# Interface mutations in a minibinder against a bacterial tyrosine phosphatase

The target is a bacterial low molecular weight phosphotyrosine protein phosphatase. The site comprises a helix bearing hydrophobic and charged side chains, flanked by an aromatic-rich loop and a loop of prolines and acidic residues.

Target sequence: MCGRVLFLCTGNYYRSRFSEQWFNHLSSERGLAVRANSRALGLDEDPYFSYPTIAVRTLEKLESLGLEPDPARLPLQVVEEELASAALVVAIKEAEHRQRLAAKFPGWEERVRYWHVHDLDGATPEEALGELEVLVGELVDEMADGSA

Starting design, an 84-residue helical minibinder: SKESLLKALKLHAFQVIRQAVPISEEEAKKLAKEIGEKTLKEYVERGLTISQAFYQLQDNAREKLIEEGYDVEKYDALIEKINQ

The predicted pose of the binder on its target:
């Protein structure tokens, strides 16, 4: 697999940031060349509220897995060129992200892979990040099998 | 790096302060710089993890807001929400 996996969540400070760094760690451990990045679908939707860099719960989870977090990378809003250049785009919660994709990037709502991992309104960080830990691992396994 | 962490600490403090208290952007940046620098020093001296540094930053910001005479009720609510 050559290219990049792009993880999308609404704010790019929590679920997709964990997914990006965990993916890159596992891919590197497996000797794969594929790397991940992450972006927000909804960073432009609330001009009055923003997380500053990264969720503290994401930092804690990464540290618990033995990784060194990257706290300085700010959330970034996705642009179409990033969608088009990715080998795979994964939107972390279909119920949240399908309509945002349809509204902002018509047609892309049918071209991405969807997971179903809740934000804080539907799951604790332990539940959501634990689920992502497994899903990302399964995706890395999929990528390794595809390159064989 | 320490430079990268300092930038993140200052930005986190700035965003939390400006959302939590009635403060000018200029004054919020000034406080955030002080708070971020204090917290980076503690991070190095005490061997904190990055997440621990962010928790310490939140405590340092609270202390500074009280020292400057701000009501921290909204700050406490915001921090509770952020740290869920």
């Amino acid at each position: 697999m050559c290219g990049r996996v792009l993880f999308l969540c609404t704010g790019n400070y929590y679920r997709s940031r964990f997914s990006e760094q965990w993916f890159n760690h596992l891919s590197s451990e497996r000797g794969l060349a594929v790397r991940a990045n992450s972006r927000a679908l909804g960073l432009d939707e609330d001009p009055y509220f923003s997380y500053p860099t990264i969720a503290v719960r994401t930092l804690e989870k990464l540290e618990s897995l033995g990784l060194e977090p990257d706290p300085a990378r700010l959330p970034l809003q996705v642009v179409e060129e990033e969608l088009a250049s990715a080998a795979l785009v994964v939107a972390i919660k279909e119920a949240e992200h399908r309509q945002r994709l349809a509204a902002k990037f018509p047609g892309w709502e049918e071209r991405v892979r969807y997971w179903h991992v809740h934000d804080l309104d539907g799951a604790t960080p332990e539940e959501a990040l634990g689920e992502l830990e497994v899903l990302v691992g399964e995706l890395v396994d999929e990528m390794a099998d595809g390159s064989a | 790096s320490k430079e990268s962490l300092l930038k993140a600490l200052k930005l986190h403090a700035f965003q939390v302060i400006r959302q939590a208290v009635p403060i000018s952007e200029e004054e919020a940046k000034k406080l955030a710089k002080e708070i971020g620098e204090k917290t980076l020093k503690e991070y190095v001296e005490r061997g904190l993890t990055i997440s621990q540094a962010f928790y310490q930053l939140q405590d340092n910001a609270r202390e500074k807001l009280i020292e400057e005479g701000y009501d921290v009720e909204k700050y406490d609510a915001l921090i509770e929400k952020i740290n869920q």

All structures and effects described here come from a structure prediction model, and no binding was measured. Each trial is compared with the baseline, the best design up to that point, and mutations are carried forward only where stated.

## Helices 1 and 3 at the acidic loop and target helix

In trial 1, Ser4 to Arg is expected to give a stronger binder and enters the baseline. Serine only grazes target Asp70 and Ala72, whereas arginine forms a salt bridge with Asp70 and rests against Ala72. Its reach and positive charge probably account for the gain.

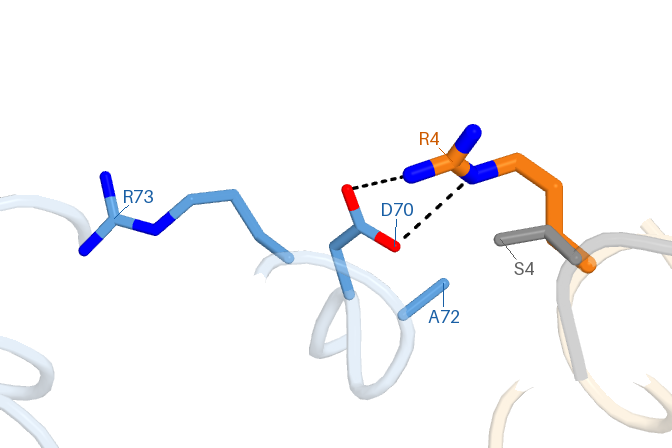
Ser4 to Arg, with the old side chain in gray, the new one in orange and target Asp70, Ala72 and Arg73 in blue. These views use one predicted model apiece and draw its polar contacts as dashes; a bond that most other predictions lack is treated as absent in the text.

Trial 2 combines Ser51 to Asp, Phe54 to Val and Tyr55 to Arg, and a far weaker binder is expected. The original residues cover target Val56, Leu59 and Pro71 and hydrogen-bond to Glu60 and Glu63. The variant cannot be placed reliably, so its contacts are unknown. Repulsion between aspartate and the glutamates, or lost hydrophobic bulk, may contribute.

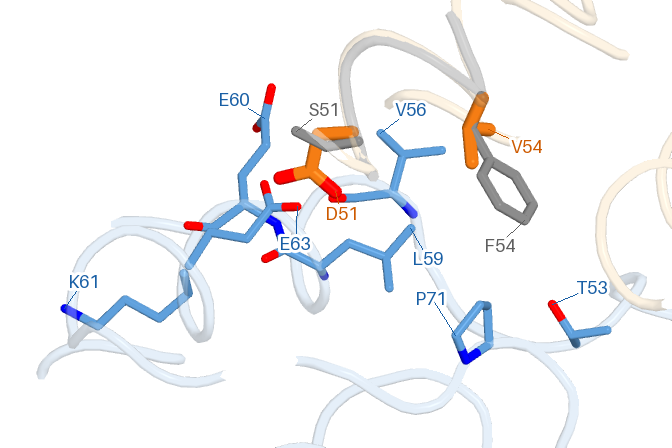
Ser51 to Asp and Phe54 to Val, superimposed on the earlier design's pose, near target Val56, Leu59, Glu60 and Glu63.

With Ile50 to Gln, the trial 3 variant is expected to be a stronger binder and becomes the baseline. The residue keeps its backbone hydrogen bond to target Glu63, trades contact with Leu59 for Glu68 and Pro71, and hydrogen-bonds to the Pro69 backbone. An amide seems to suit this polar loop edge. Elsewhere, binder His12 gains a hydrogen bond to target Thr53, while binder Gln19 loses one to target Ser50.

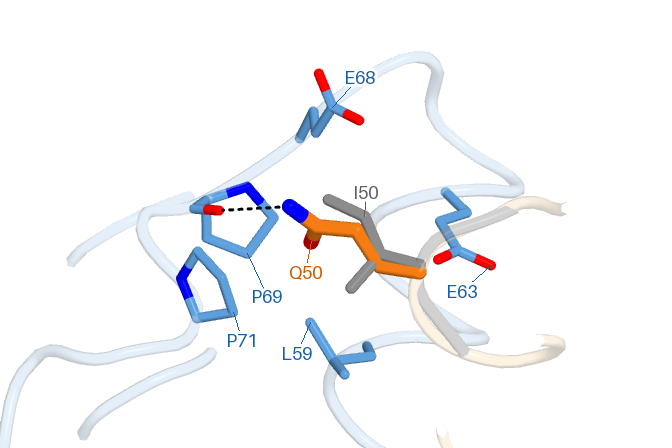
Ile50 to Gln among target Leu59, Glu63, Glu68, Pro69 and Pro71.

Trial 4, Ala8 to Gly, is expected to yield a weaker binder. The alanine methyl group sits against target Pro71 and Ala72, which glycine hardly reaches. Lost packing and lower helix propensity are plausible costs in this baseline.

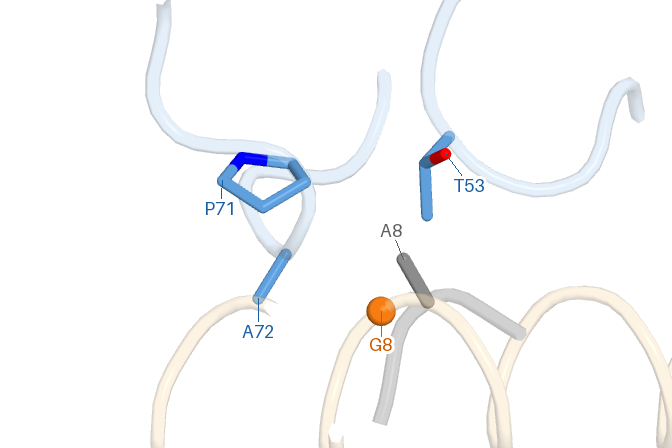
Ala8 to Gly beside target Thr53, Pro71 and Ala72.

Phe54 to Met, in trial 5, leaves predicted binding about the same. Methionine retains contact with target Leu59 and adds Val56, suggesting that a flexible hydrophobic chain can stand in for the ring.

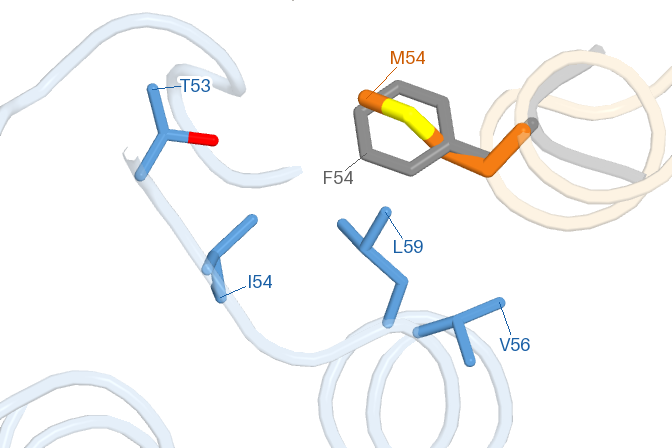
Phe54 to Met facing target Val56 and Leu59.

Trial 6 tests Tyr55 to Arg alone, and a comparable binder is expected. Contact with target Val56 persists and the hydrogen bond to Glu60 becomes a salt bridge, but the like charge of nearby target Arg57 may cancel any benefit. This mutation alone therefore does not explain trial 2.

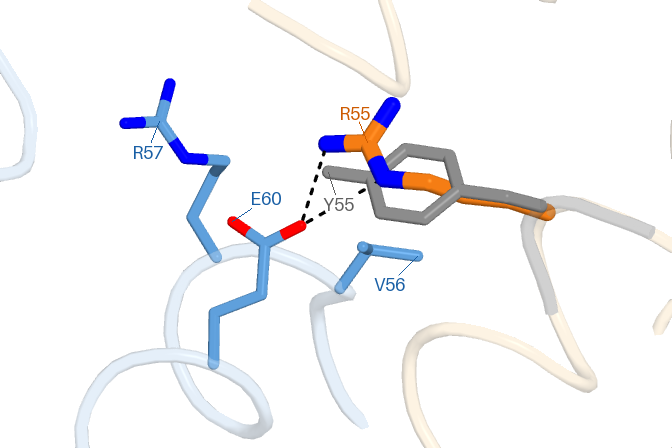
Tyr55 to Arg near target Val56, Arg57 and Glu60.

Together, Arg4 to Ile, Gln50 to Phe and Ser51 to Val in trial 7 are expected to make a much weaker binder. The salt bridge to target Asp70 disappears, as do hydrogen bonds to target Glu63 and Pro69. Binder Phe50 and Val51 lie against the target helix, but this packing apparently cannot replace the polar contacts. The individual costs are not separated.

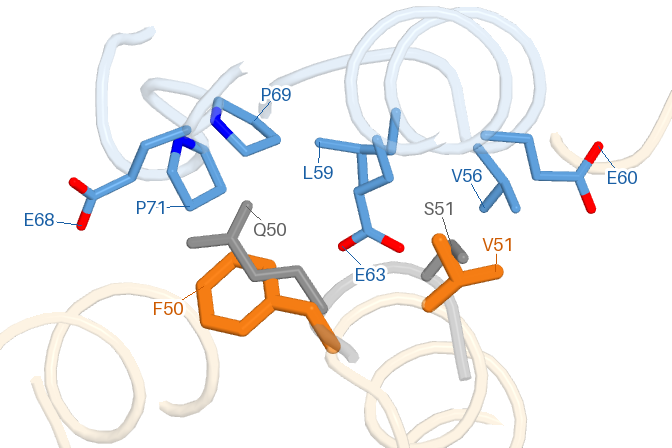
Gln50 to Phe and Ser51 to Val, with target Leu59, Glu60, Glu63 and Pro69.

Trial 8 changes only Arg4 to Val, and the variant is expected to be a weaker binder. Valine merely brushes target Asp70, Pro71 and Ala72, which supports a role for the lost salt bridge.

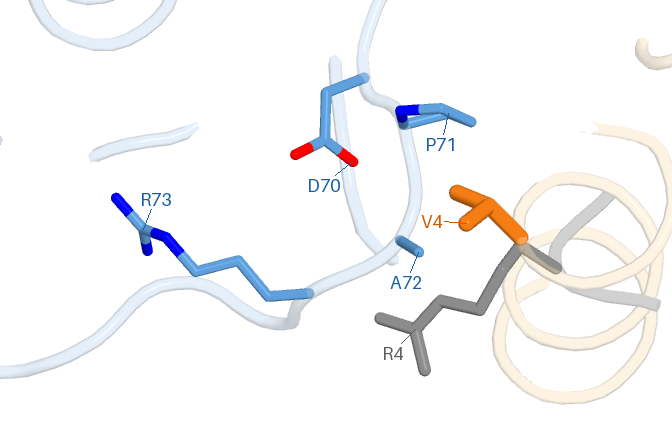
Arg4 to Val opposite target Asp70, Pro71 and Ala72.

## Helix 4 and the aromatic loop

In trial 9, Ile82 to Leu makes little difference to expected binding. Both isomers contact target Tyr51 and hydrogen-bond to it through their backbone. Leucine also reaches target Phe49, without evident benefit here.

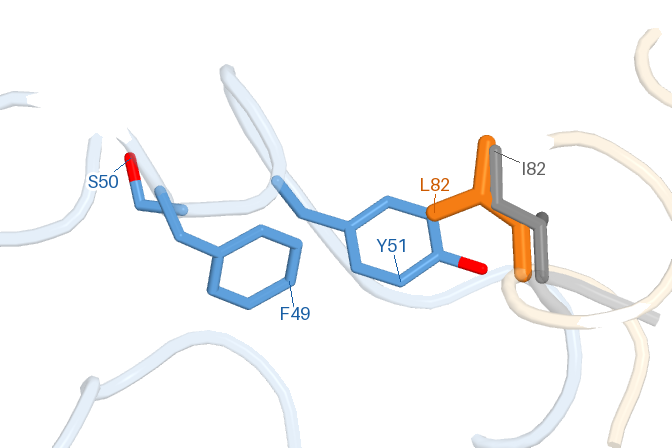
Ile82 to Leu beside target Phe49, Ser50 and Tyr51.

Trial 10 unites Ala8 to Gly, Phe54 to Met and Ile82 to Leu. The result is expected to be a stronger binder, and all three join the baseline. Gly8 again makes scant contact, and Met54 spans target Val56 and Leu59. Binder Leu82 now nestles among target Tyr13, Phe49, Tyr51 and Pro52, with its backbone hydrogen bond moved from Tyr51 to Tyr13. None of these mutations helps alone, so together they may let the binder settle differently.

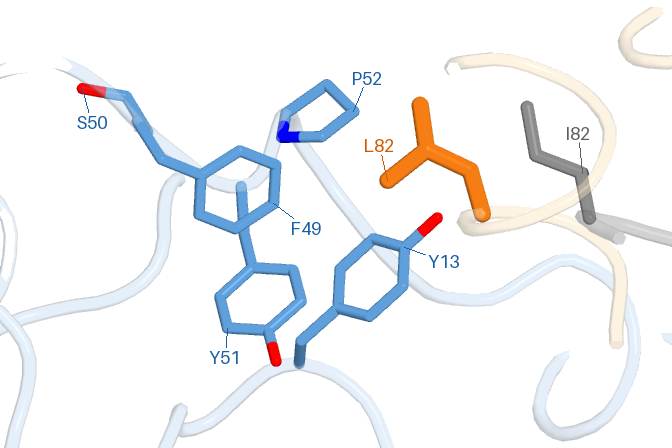
Ile82 to Leu in the triple variant, with target Tyr13, Phe49, Tyr51 and Pro52.

A binder of similar strength is expected from Leu78 to Tyr in trial 11. Tyrosine keeps contact with target Phe49 and adds a hydrogen bond to the Ser50 backbone. Binder Leu82 loses its bond to target Tyr13, possibly offsetting the addition.

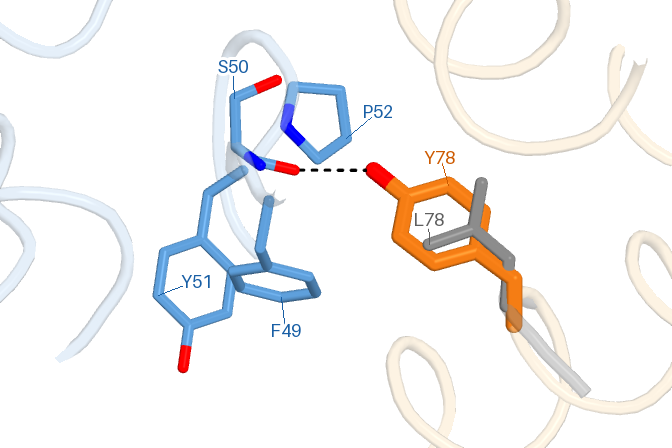
Leu78 to Tyr near target Phe49, Ser50 and Tyr51.

## Polar contacts across the site

Trial 12, Arg4 to Phe, is expected to produce a far weaker binder. The ring still meets target Pro71 but cannot form the salt bridge with Asp70. Binder Met54 also parts from target Val56, and binder Leu82 from target Tyr13, suggesting that the disturbance spreads across the interface.

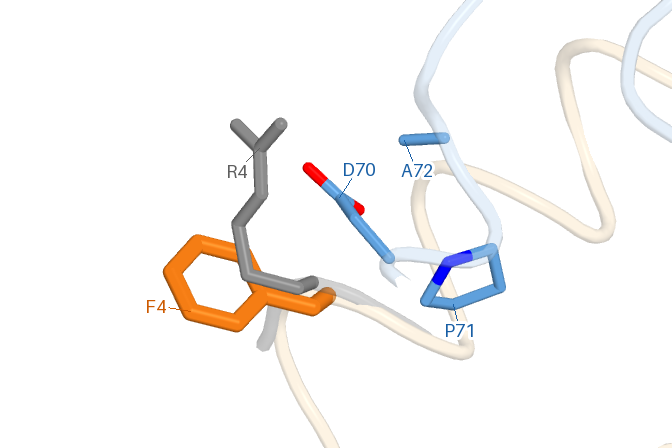
Arg4 to Phe beside target Asp70, Pro71 and Ala72.

In trial 13, Gln50 to Ala, Tyr55 to Ile and Leu82 to Lys give what is expected to be a much weaker binder. Alanine loses contact with target Glu68, and isoleucine cannot hydrogen-bond to Glu60. Lysine makes hydrogen bonds to target Tyr13 and Tyr51 but gives up packing against Tyr13 and Phe49. Any of these losses could contribute.

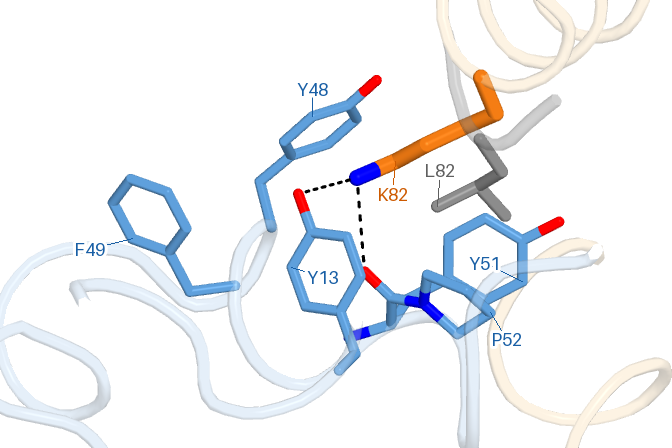
Leu82 to Lys among target Tyr13, Phe49, Tyr51 and Pro52.

Trial 14 introduces Arg4 to Lys, Gln19 to His and Lys81 to Arg, and a far weaker binder is again expected. Despite its charge, Lys4 forms no salt bridge with target Asp70. Binder His19 loses glutamine's packing and its hydrogen bond to the target Ser50 backbone, while binder Arg81 exchanges contact with target Phe49 for a hydrogen bond to Tyr51. No single mutation can be held responsible.

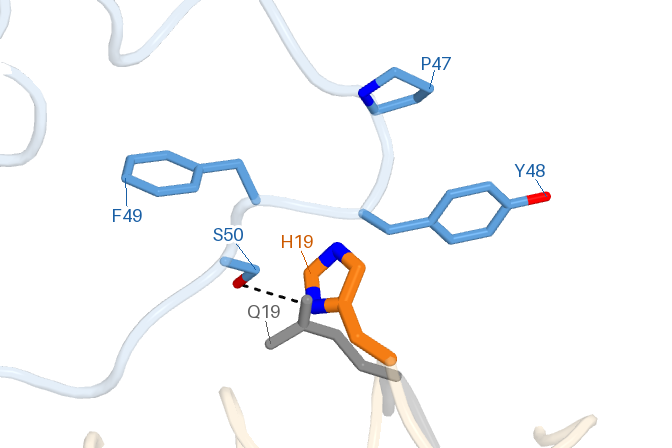
Gln19 to His facing target Pro47, Tyr48, Phe49 and Ser50.

The trial 15 variant, with Lys7 to Ala, Ser51 to Tyr and Tyr55 to Glu, is expected to be a weaker binder. Contact with target Ala72 fades at position 7, position 51 loses its hydrogen bonds to target Glu63, and position 55 loses its bond to target Glu60. The new glutamate may also be repelled by this acidic face, although the effects are not isolated.

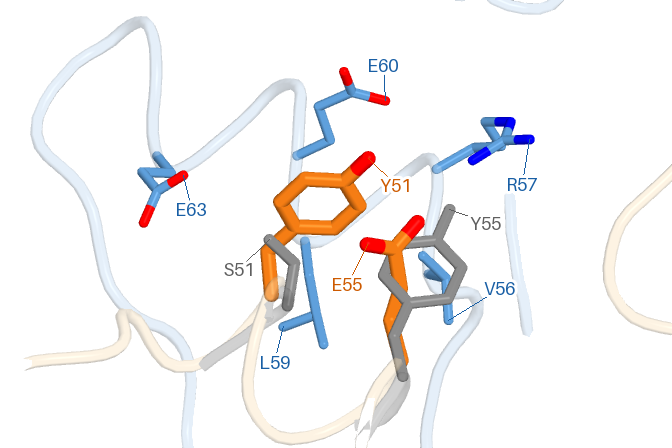
Ser51 to Tyr and Tyr55 to Glu along target Val56, Leu59, Glu60 and Glu63.

## The C-terminal end and the middle of helix 1

Trial 16 reverts Leu82 to Ile and is expected to give a weaker binder. Isoleucine retains target Tyr51 and Pro52 but loses Tyr13 and Phe49. Compared with trial 9, this suggests that leucine's shape matters once the binder carries Gly8 and Met54.

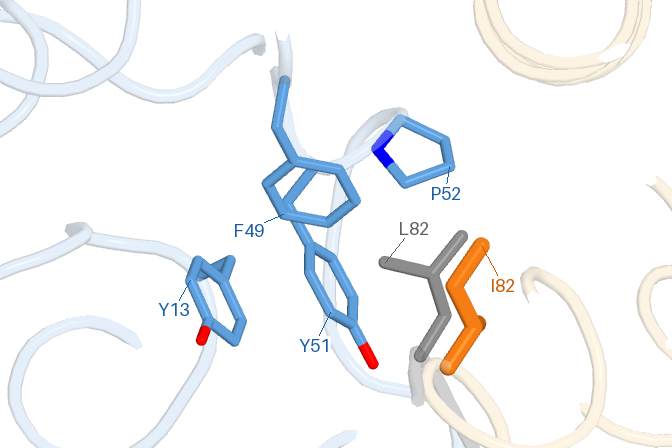
Leu82 to Ile with target Tyr13, Phe49, Tyr51 and Pro52.

With Gln84 to Arg in trial 17, expected binding is essentially unchanged. Contact with target Leu120 is lost, but the hydrogen bond to target Arg57 persists, presumably because it uses the binder's backbone.

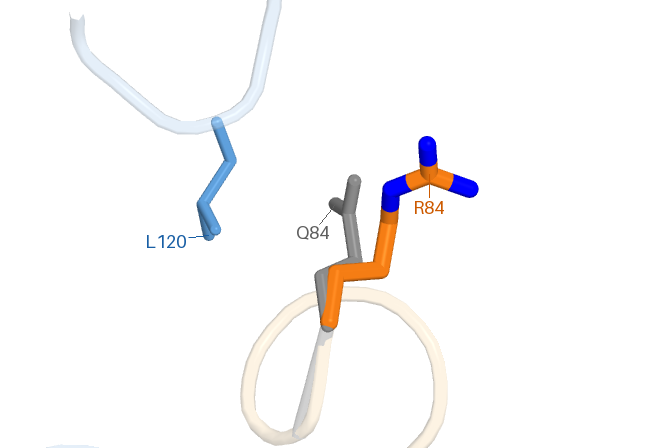
Gln84 to Arg near target Leu120.

His12 to Tyr, in trial 18, is expected to give a roughly equivalent binder. Either ring rests on target Pro52, and the lost hydrogen bond to target Thr53 appears dispensable.

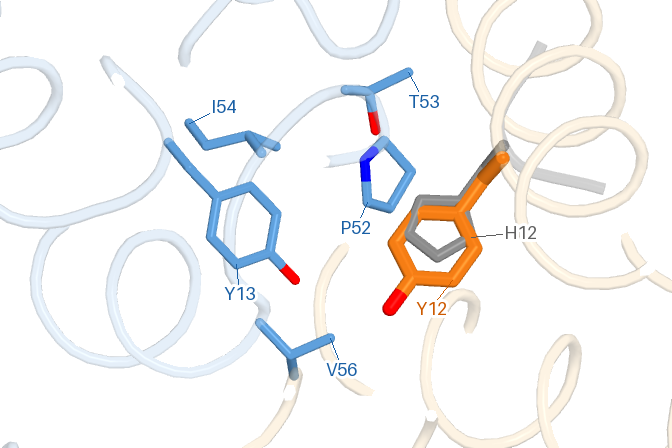
His12 to Tyr beside target Pro52 and Thr53.

Trial 19 combines Gly8 to Asp, Val16 to Ile and Gln84 to Tyr, and a weaker binder is expected. Aspartate adds packing against target Pro71 and Ala72, and isoleucine against Pro52, but binder Leu5, Lys7 and Leu11 lose contacts with the acidic loop. Tyr84 keeps target Leu120 but loses the backbone bond to target Arg57. Crowding at position 8 is one possible cause, untested alone.

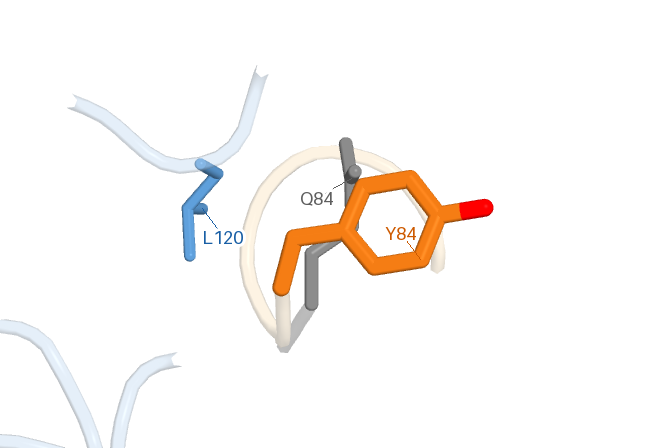
Gln84 to Tyr near target Leu120.

## The interface as a whole

The best design is that of trial 10, which is expected to be a far stronger binder than the start. It carries Ser4 to Arg, Ala8 to Gly, Ile50 to Gln, Phe54 to Met and Ile82 to Leu.

Final sequence: SKERLLKGLKLHAFQVIRQAVPISEEEAKKLAKEIGEKTLKEYVERGLTQSQAMYQLQDNAREKLIEEGYDVEKYDALIEKLNQ

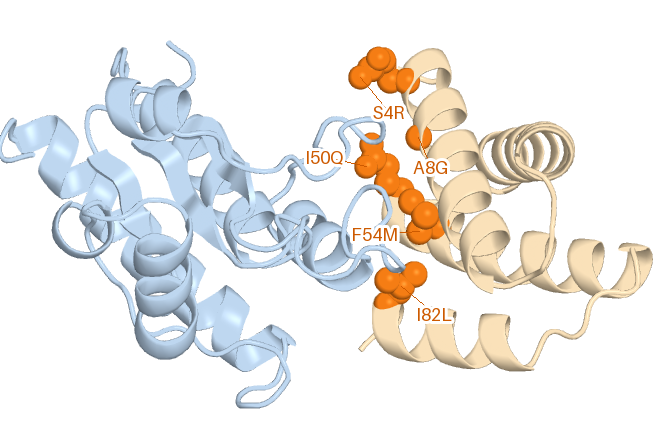
The final complex, with the target in pale blue, the binder in pale orange and side chains that differ from the start as orange spheres.

On helix 1, the predictions favor arginine at position 4, paired with target Asp70. On helix 3, they favor glutamine at 50 beside target Glu63 and Glu68, with a sizeable hydrophobic residue at 54 against target Leu59. On helix 4, they favor leucine at 82 among target Tyr13, Phe49, Tyr51 and Pro52, an advantage seen only alongside binder Gly8 and Met54. Binder Ser51 and Gln19, which hydrogen-bond to target Glu63 and Ser50 respectively, seem worth keeping, although that evidence comes only from combined mutations.

Binder positions 12, 55, 78 and 84 each tolerate a substitution that preserves a main contact. The predictions disfavor hydrophobic residues at position 4 and, less certainly, acidic residues facing the target's carboxylates or replacements that remove hydrogen bonds to target Glu63.